# Changes to a nanobody against a collagen-like protein

The target was a collagen-like protein from Actinomycetes.

Target sequence: MLVAAMLMGTVSTQATAGGGGGHEGDGNCSHTCPHGPQGPPGPPGPPGPPGPPGPPGPTLPTLIVQETYTLTSGLNTGIAVCPPGTVITGGGMKTPLGGNNLTVQVYESYPSADNTWTLSFNNSASTTGSYVVYAICLPVTPAS

Starting nanobody, numbered sequentially along the chain: EVQLVESGGGLVQAGGSLRLSCVASGIDLALSTNAWYRQPPGNERDWVATINNENPTYADSVKGRFTVSRDNAKNTLYLQMNSLEPEDTATYYCWDSKAQIWGQGTLVTVSS

The two are predicted to dock like this:
């Protein structure tokens, strides 16, 4: 609308309309030099600082979940799921072959959901049995 | 079909005891982590206890009064509840981590 555009353009905040009369050409400044109109108020101060951090939440012990799976040759995929009311903070696995096992190659080890650890690995040996997937779970305080 | 069925709930006076059972079918509880939860009337489900590989953990509010255990031969999870208080009144649910399922619940009412 033409009226809205004109309103935006017509606000004038001039402290001195027309910049004073009189010509200031003589060598005497006593009349005009020291005391023009007071400048406008300074800008608003900056926003206040952020508030302080909230208090620490309650500390609860972590829960360790474990799920046992059949170990086969080739690709193995397993998950561990944290109980309701907790969130995943870590995970891992245990095989019967121990820590010097050169036949296990992990492809994936990651939190696949808020409560789930997924682990995929290759077993290049013919060794079978079971393996365990772990989830390390942190309790969360429910709303209200 | 995979199923968890709780039983053993009922009315008990404060200071009394109950043992809850949760029978599993279609899954092997020994291969997973199991938990008991409870839902007081008008509130959310709260964690009570967890057991994995025979290692139990407990919520602070029940520690020393409740014992979770598992009988793998019967494929059954138990909750022994002693020194019951009116605040323990709730529907109790069992949960299995591998199947990610709940039972139907069993009501426990503790009268003062």
């Amino acid at each position: 609308m033409l009226v809205a555009a004109m309103l935006m353009g017509t606000v004038s905040t001039q402290a001195t309309a027309g910049g004073g009369g009189g010509h200031e050409g003589d060598g005497n400044c006593s009349h005009t030099c020291p005391h023009g109109p007071q400048g406008p108020p300074g800008p608003p101060g900056p926003p206040g600082p952020p508030g302080p951090p909230g208090p620490p939440g309650p500390t609860l012990p972590t829960l360790i979940v474990q799920e046992t799976y059949t170990l086969t040759s080739g690709l193995n995929t397993g998950i561990a799921v944290c109980p309701p009311g907790t969130v995943i903070t870590g995970g891992g696995m245990k095989t019967p072959l121990g820590g010097n096992n050169l036949t296990v190659q992990v492809y994936e080890s990651y939190p696949s959901a808020d409560n789930t650890w997924t682990l995929s690995f290759n077993n290049s040996a013919s060794t079978t049995g079971s393996y365990v997937v772990y989830a390390i779970c942190l309790p969360v305080t429910p709303a209200s | 079909e995979v199923q968890l069925v709780e039983s053993g709930g009922g009315l008990v006076q404060a200071g009394g005891s109950l043992r809850l059972s949760c029978v599993a079918s279609g899954i092997d509880l020994a291969l997973s982590t199991n938990a008991w939860y409870r839902q007081p009337p008008g509130n959310e489900r709260d964690w009570v206890a967890t057991i994995n590989n025979e290692n139990p953990t407990y919520a602070d509010s029940v520690k020393g009064r409740f014992t979770v255990s598992r009988d793998n031969a019967k494929n059954t999870l138990y909750l022994q509840m002693n020194s019951l208080e009116p605040e323990d009144t709730a529907t109790y649910y069992c949960w299995d981590s591998k199947a990610q399922i709940w039972g139907q619940g069993t009501l426990v009412t503790v009268s003062s």

All structures and all shifts in binding were computed predictions, and none was checked by experiment.

## 1. N52R

Predicted binding was weaker with N52R, in the binder's CDR2, than in the starting design. The asparagine had hydrogen-bonded to the backbone of target I64 and rested against target Q66. With arginine, the complex could not be placed reliably. A short amide probably suited this close approach to a target strand better than a long, charged side chain. The starting sequence remained the working design.

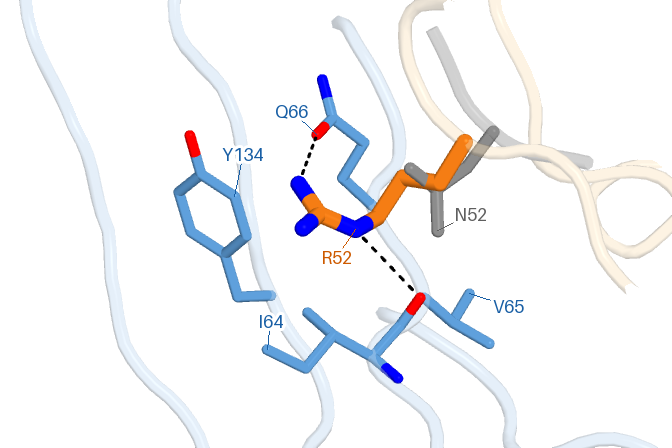
N52R near target I64, V65, Q66 and Y134, with the old side chain in gray, the new one in orange and target residues in blue. Each close-up shows one of several predicted models, with close polar atoms joined by dashes; the text counts only contacts that most of the models share.

## 2. N53S/S97R

This candidate paired N53S in CDR2 with S97R in CDR3, and predicted affinity fell sharply. Binder N53 had only grazed target Q66, whereas S97 had lain against target V65 and hydrogen-bonded to E67. No dependable binding geometry emerged. Arginine might complement a glutamate in charge, but it may have been too large for the serine's place. Neither change was tried alone, and both were dropped.

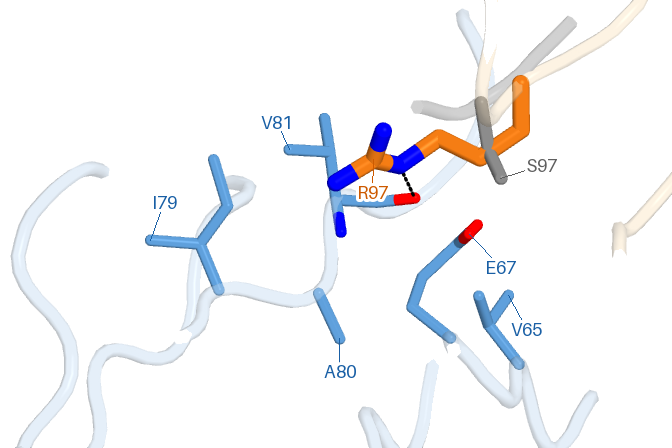
S97R with target V65, E67, I79, A80 and V81.

## 3. T33R

T33R, in CDR1, made the modelled interaction much weaker. The threonine had used both sides of its chemistry, making nonpolar contact with target V65 and a hydrogen bond to the backbone of target Q66. The arginine candidate had no trustworthy bound arrangement, plausibly because so long a residue could not fit this near the strand. T33 stayed.

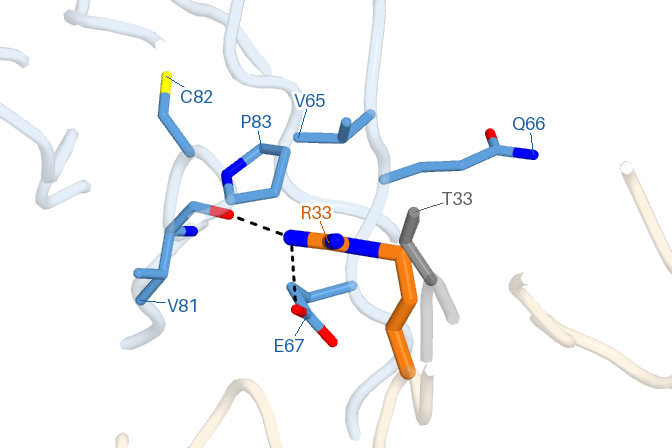
T33R with target V65, Q66, E67, V81, C82 and P83.

## 4. N53I/K98H

With N53I in CDR2 and K98H in CDR3, the nanobody was expected to be a stronger binder. Where N53 had scarcely reached target Q66, I53 lay against both Q66 and V132 and hydrogen-bonded to Q66 through its own backbone. Binder K98 had bonded to the backbone of target T68 and leaned on Y69; H98 instead met target E67 and formed a hydrogen bond with it. Binder N52 also gained a hydrogen bond to Q66.

The added nonpolar contact, the new partner for E67 or both could have accounted for the gain. The pair was carried forward as the working design.

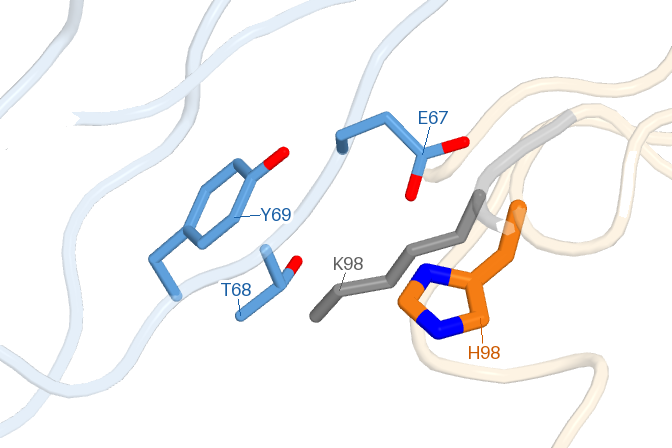
K98H with target E67, T68 and Y69.

## 5. T33S/I53S

Predicted affinity fell when T33S and I53S put serines into CDR1 and CDR2. Binder S33 preserved the threonine's contact with target V65 and its hydrogen bonding to the Q66 backbone. Binder S53 hydrogen-bonded to Q66 but lacked the isoleucine's backbone bond and its close fit against target Q66 and V132. That made position 53 the likelier cause, although the missing methyl group at 33 could have contributed. Neither serine was kept.

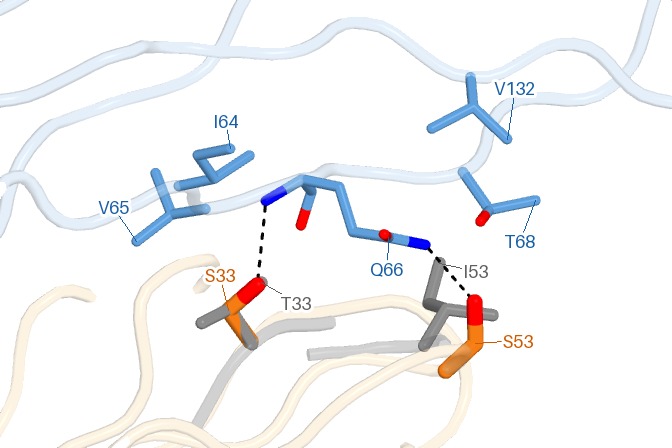
T33S/I53S with target I64, V65, Q66, T68 and V132.

## 6. S32L

The CDR1 change S32L gave much weaker predicted binding. The serine had only brushed target Q66 and E67, yet with leucine the complex could not be modelled with confidence. Position 32 lay between binder L31 and T33, both bonded to the backbone of the target strand, so extra bulk there may have disturbed their alignment. The change was discarded.

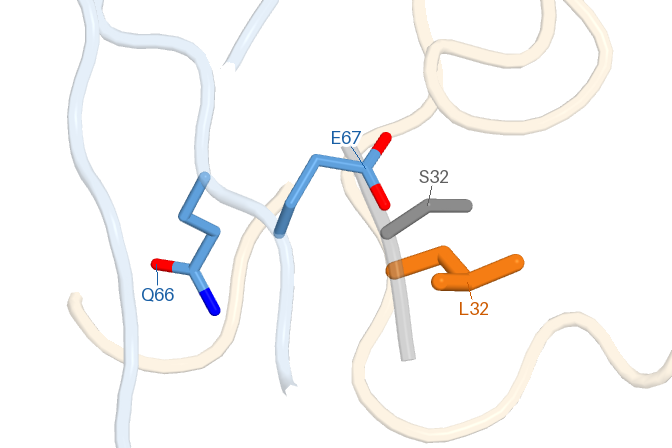
S32L with target Q66 and E67.

## 7. S32A/S97Y

Combining S32A in CDR1 with S97Y in CDR3 left the modelled interaction far weaker. In the working design, S32 had lightly touched target Q66 and E67, and S97 had hydrogen-bonded to E67. The candidate's placement was too uncertain to assign new contacts. The tyrosine ring may have crowded the interface, or the hydroxyl removed at 32 may have supported the loop. Both serines were retained.

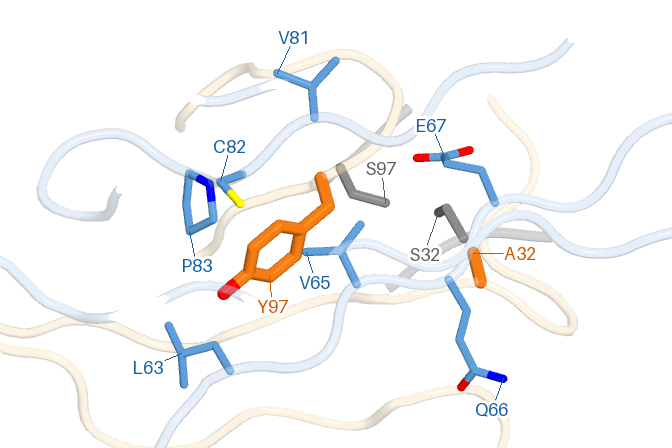
S32A/S97Y laid onto the earlier design's pose, with target L63, V65, Q66, E67, V81, C82 and P83.

## 8. I53V

Predicted binding was about the same after I53V in CDR2. Valine maintained the backbone hydrogen bond to target Q66 and still sat against that residue, but it no longer reached target V132. The V132 contact therefore seemed dispensable so long as a branched, nonpolar residue lay against Q66. The working design kept I53.

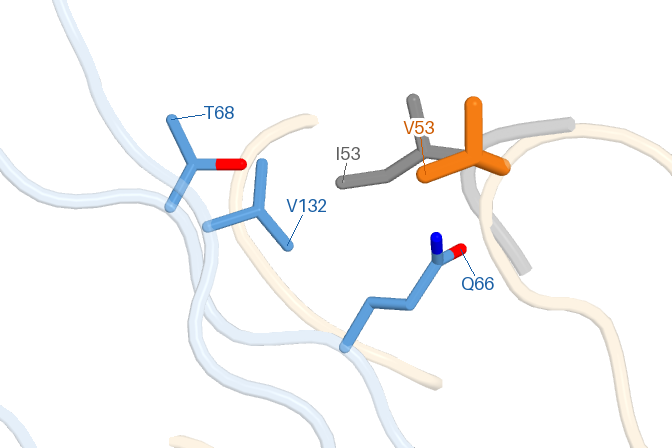
I53V with target Q66, T68 and V132.

## 9. L31I

L31I, in CDR1, left predicted affinity essentially unchanged. Both isomers rested on target T68 and made the same backbone-to-backbone hydrogen bond with it. Such a bond does not directly involve the side chain, which may explain why moving the branch point was tolerated. L31 remained in place.

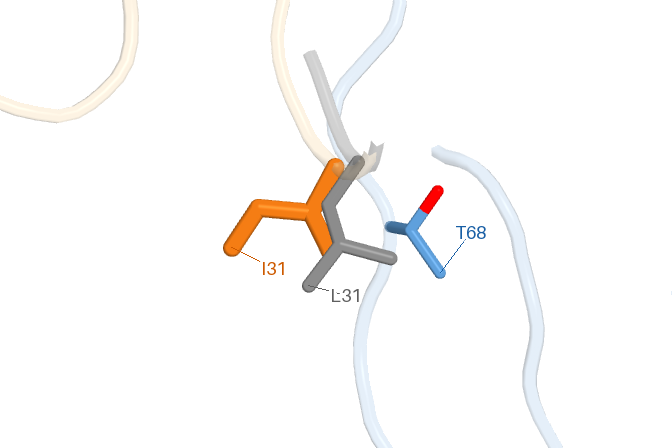
L31I with target T68.

## 10. E54L

The candidate carrying E54L in CDR2 was expected to be a weaker binder. The glutamate had made only marginal contact with target Q66, K94 and Y134, and leucine made no persistent contact at all. Losing a loose attraction to the positive K94, or leaving a nonpolar group in solvent, might have been the cost, but such faint contacts could not settle it. E54 was kept.

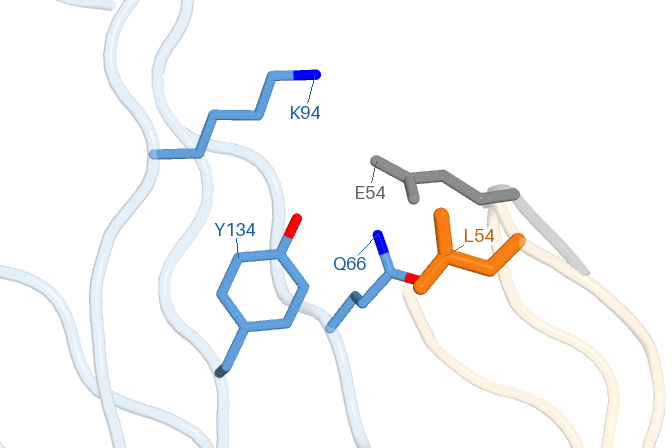
E54L with target Q66, K94 and Y134.

## 11. P56A

Predicted affinity rose with P56A in CDR2. Neither proline nor alanine held a lasting contact with the target, but their neighbors shifted: the backbone of binder E54 gained a hydrogen bond to target Q66, while binder N52 lost its bond to that residue. Proline restricts backbone geometry, so its removal may have let the loop settle more favorably around Q66. A56 joined I53 and H98 in the working design.

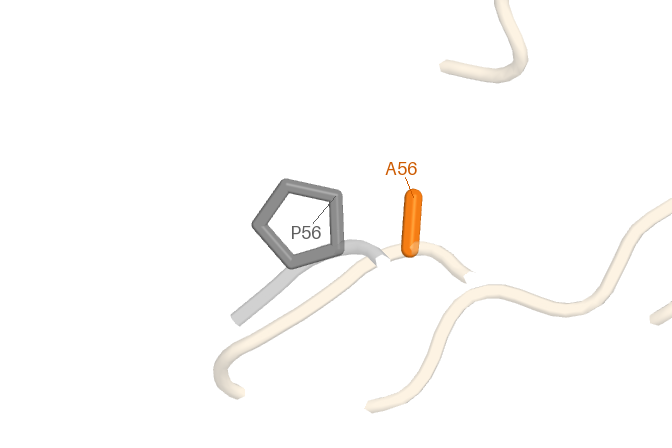
P56A, with no target residue close enough to be drawn.

## 12. Q100W

The modelled interaction became much weaker with Q100W in CDR3. Glutamine had lain against target V81. Tryptophan held that contact and extended to target P84, while binder framework residue Y37 lost its own contact with P84. The large ring may have displaced Y37, trading a useful interaction for a poorer one. The change was not adopted.

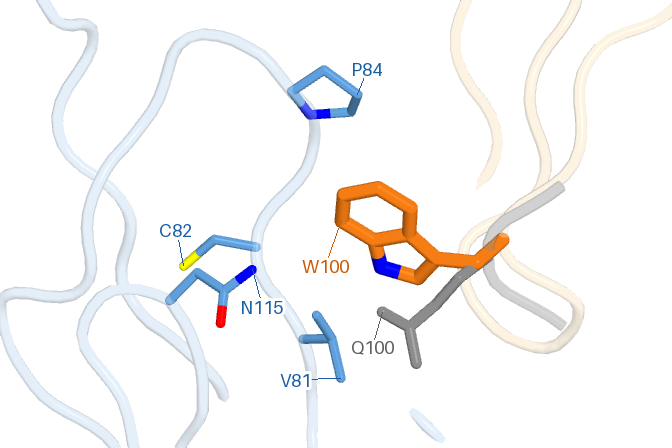
Q100W with target V81, C82, P84 and N115.

## 13. S32N

With S32N in CDR1, predicted affinity fell steeply. Asparagine pressed against target E67, which the serine had merely skimmed, but binder L31 lost both its backbone hydrogen bond and its side-chain contact with target T68. As with leucine, a larger residue at 32 appeared to upset the pairing of CDR1 with the target strand, and being polar did not rescue it. S32 stayed.

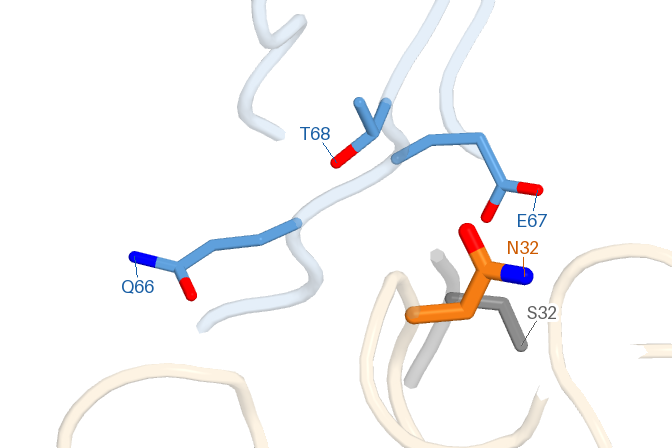
S32N with target Q66, E67 and T68.

## 14. N34Q

N34Q, in CDR1, made predicted binding stronger. Neither amide engaged the target consistently, so the contacts did not explain the result. An effect of the longer side chain within the nanobody, perhaps on the positioning of the adjacent T33, was only a possibility. Q34 was added to the working design.

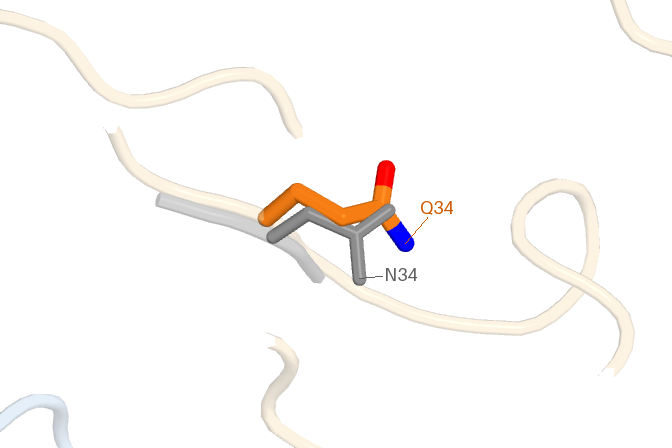
N34Q, with no target residue near enough to appear.

## 15. T50S

The modelled interaction was about as strong with T50S in CDR2 as without it. Threonine and serine each made only glancing contact with target L63, suggesting that the methyl group contributed little there. The working design retained T50.

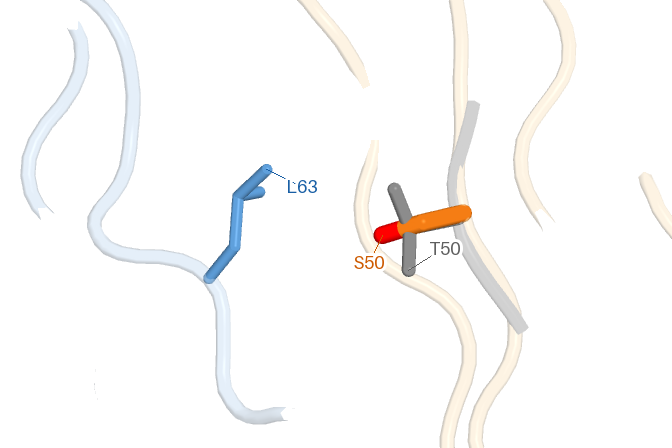
T50S with target L63.

## 16. S32D/S97Q

Together, S32D in CDR1 and S97Q in CDR3 gave far weaker predicted binding. Q97 preserved the serine's hydrogen bond to target E67, added contact with target V65 and V81, and bonded to the backbones of Q66 and V81. D32, however, replaced a lightly touching serine with a negative charge close to the negative E67. Binder E54 also lost its hydrogen bonding and close contact with Q66.

Repulsion was a plausible cause, in keeping with the other losses at position 32, but Q97 could also have shifted the interface despite its added contacts. Neither change was carried forward.

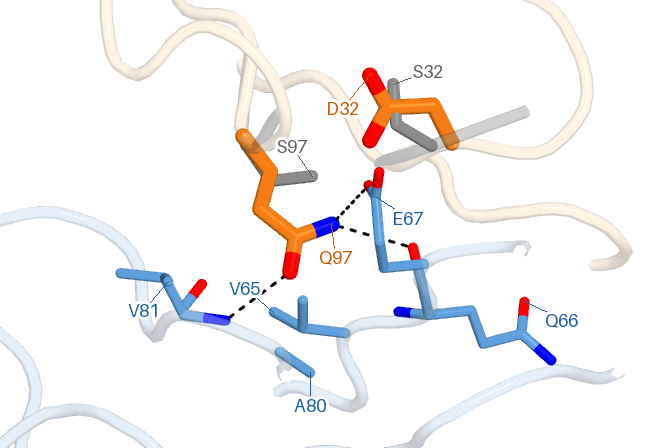
S32D/S97Q with target V65, Q66, E67, A80 and V81.

## The final design

The best design overall was candidate 14, carrying N34Q/N53I/P56A/K98H. Its predicted binding was much stronger than that of the starting nanobody, and its interface was modelled with confidence.

Final sequence: EVQLVESGGGLVQAGGSLRLSCVASGIDLALSTQAWYRQPPGNERDWVATINIENATYADSVKGRFTVSRDNAKNTLYLQMNSLEPEDTATYYCWDSHAQIWGQGTLVTVSS

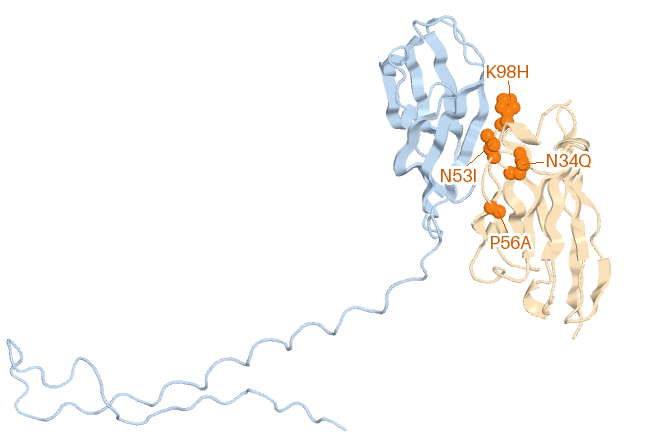
The whole final complex, with the target in pale blue, the binder in pale orange and the side chains that differ from the start as orange spheres.

## What this target wants from a binder

The predictions favored a binder that followed the target strand from L63 to T68 closely. In CDR1, either leucine or isoleucine suited position 31, whose backbone paired with target T68. A small serine was preferred at 32, and threonine at 33 met target V65 and the Q66 backbone.

Around target Q66, the models favored a short amide at binder 52, a branched nonpolar residue such as isoleucine or valine at 53, and glutamate over leucine at 54. Target E67 was served by hydrogen bonds from binder S97 and H98, although the histidine's contribution was never separated from that of I53. Alanine at 56 and glutamine at 34 each raised predicted affinity without a lasting target contact of their own.

Aromatic residues covered the nonpolar surface nearby: binder W47 lay on target L63, W95 on P83 and P84, and Y37 and W102 on P84, with Y37 also bonding to its backbone. Binder T57 met target P61 and L63. These binder positions were never varied, so their importance was inferred from contacts alone. Beside them, glutamine at 100 suited target V81.

The predictions argued against arginine at binder 33 or 52, tryptophan at 100, and larger residues at 32, where an acidic one also faced target E67. Larger residues at 97 and serine at 33 or 53 looked unfavorable too, though only in paired changes. Overall, the models favored preserving the close fit along the strand and around P84 over adding contacts at a neighbor's expense.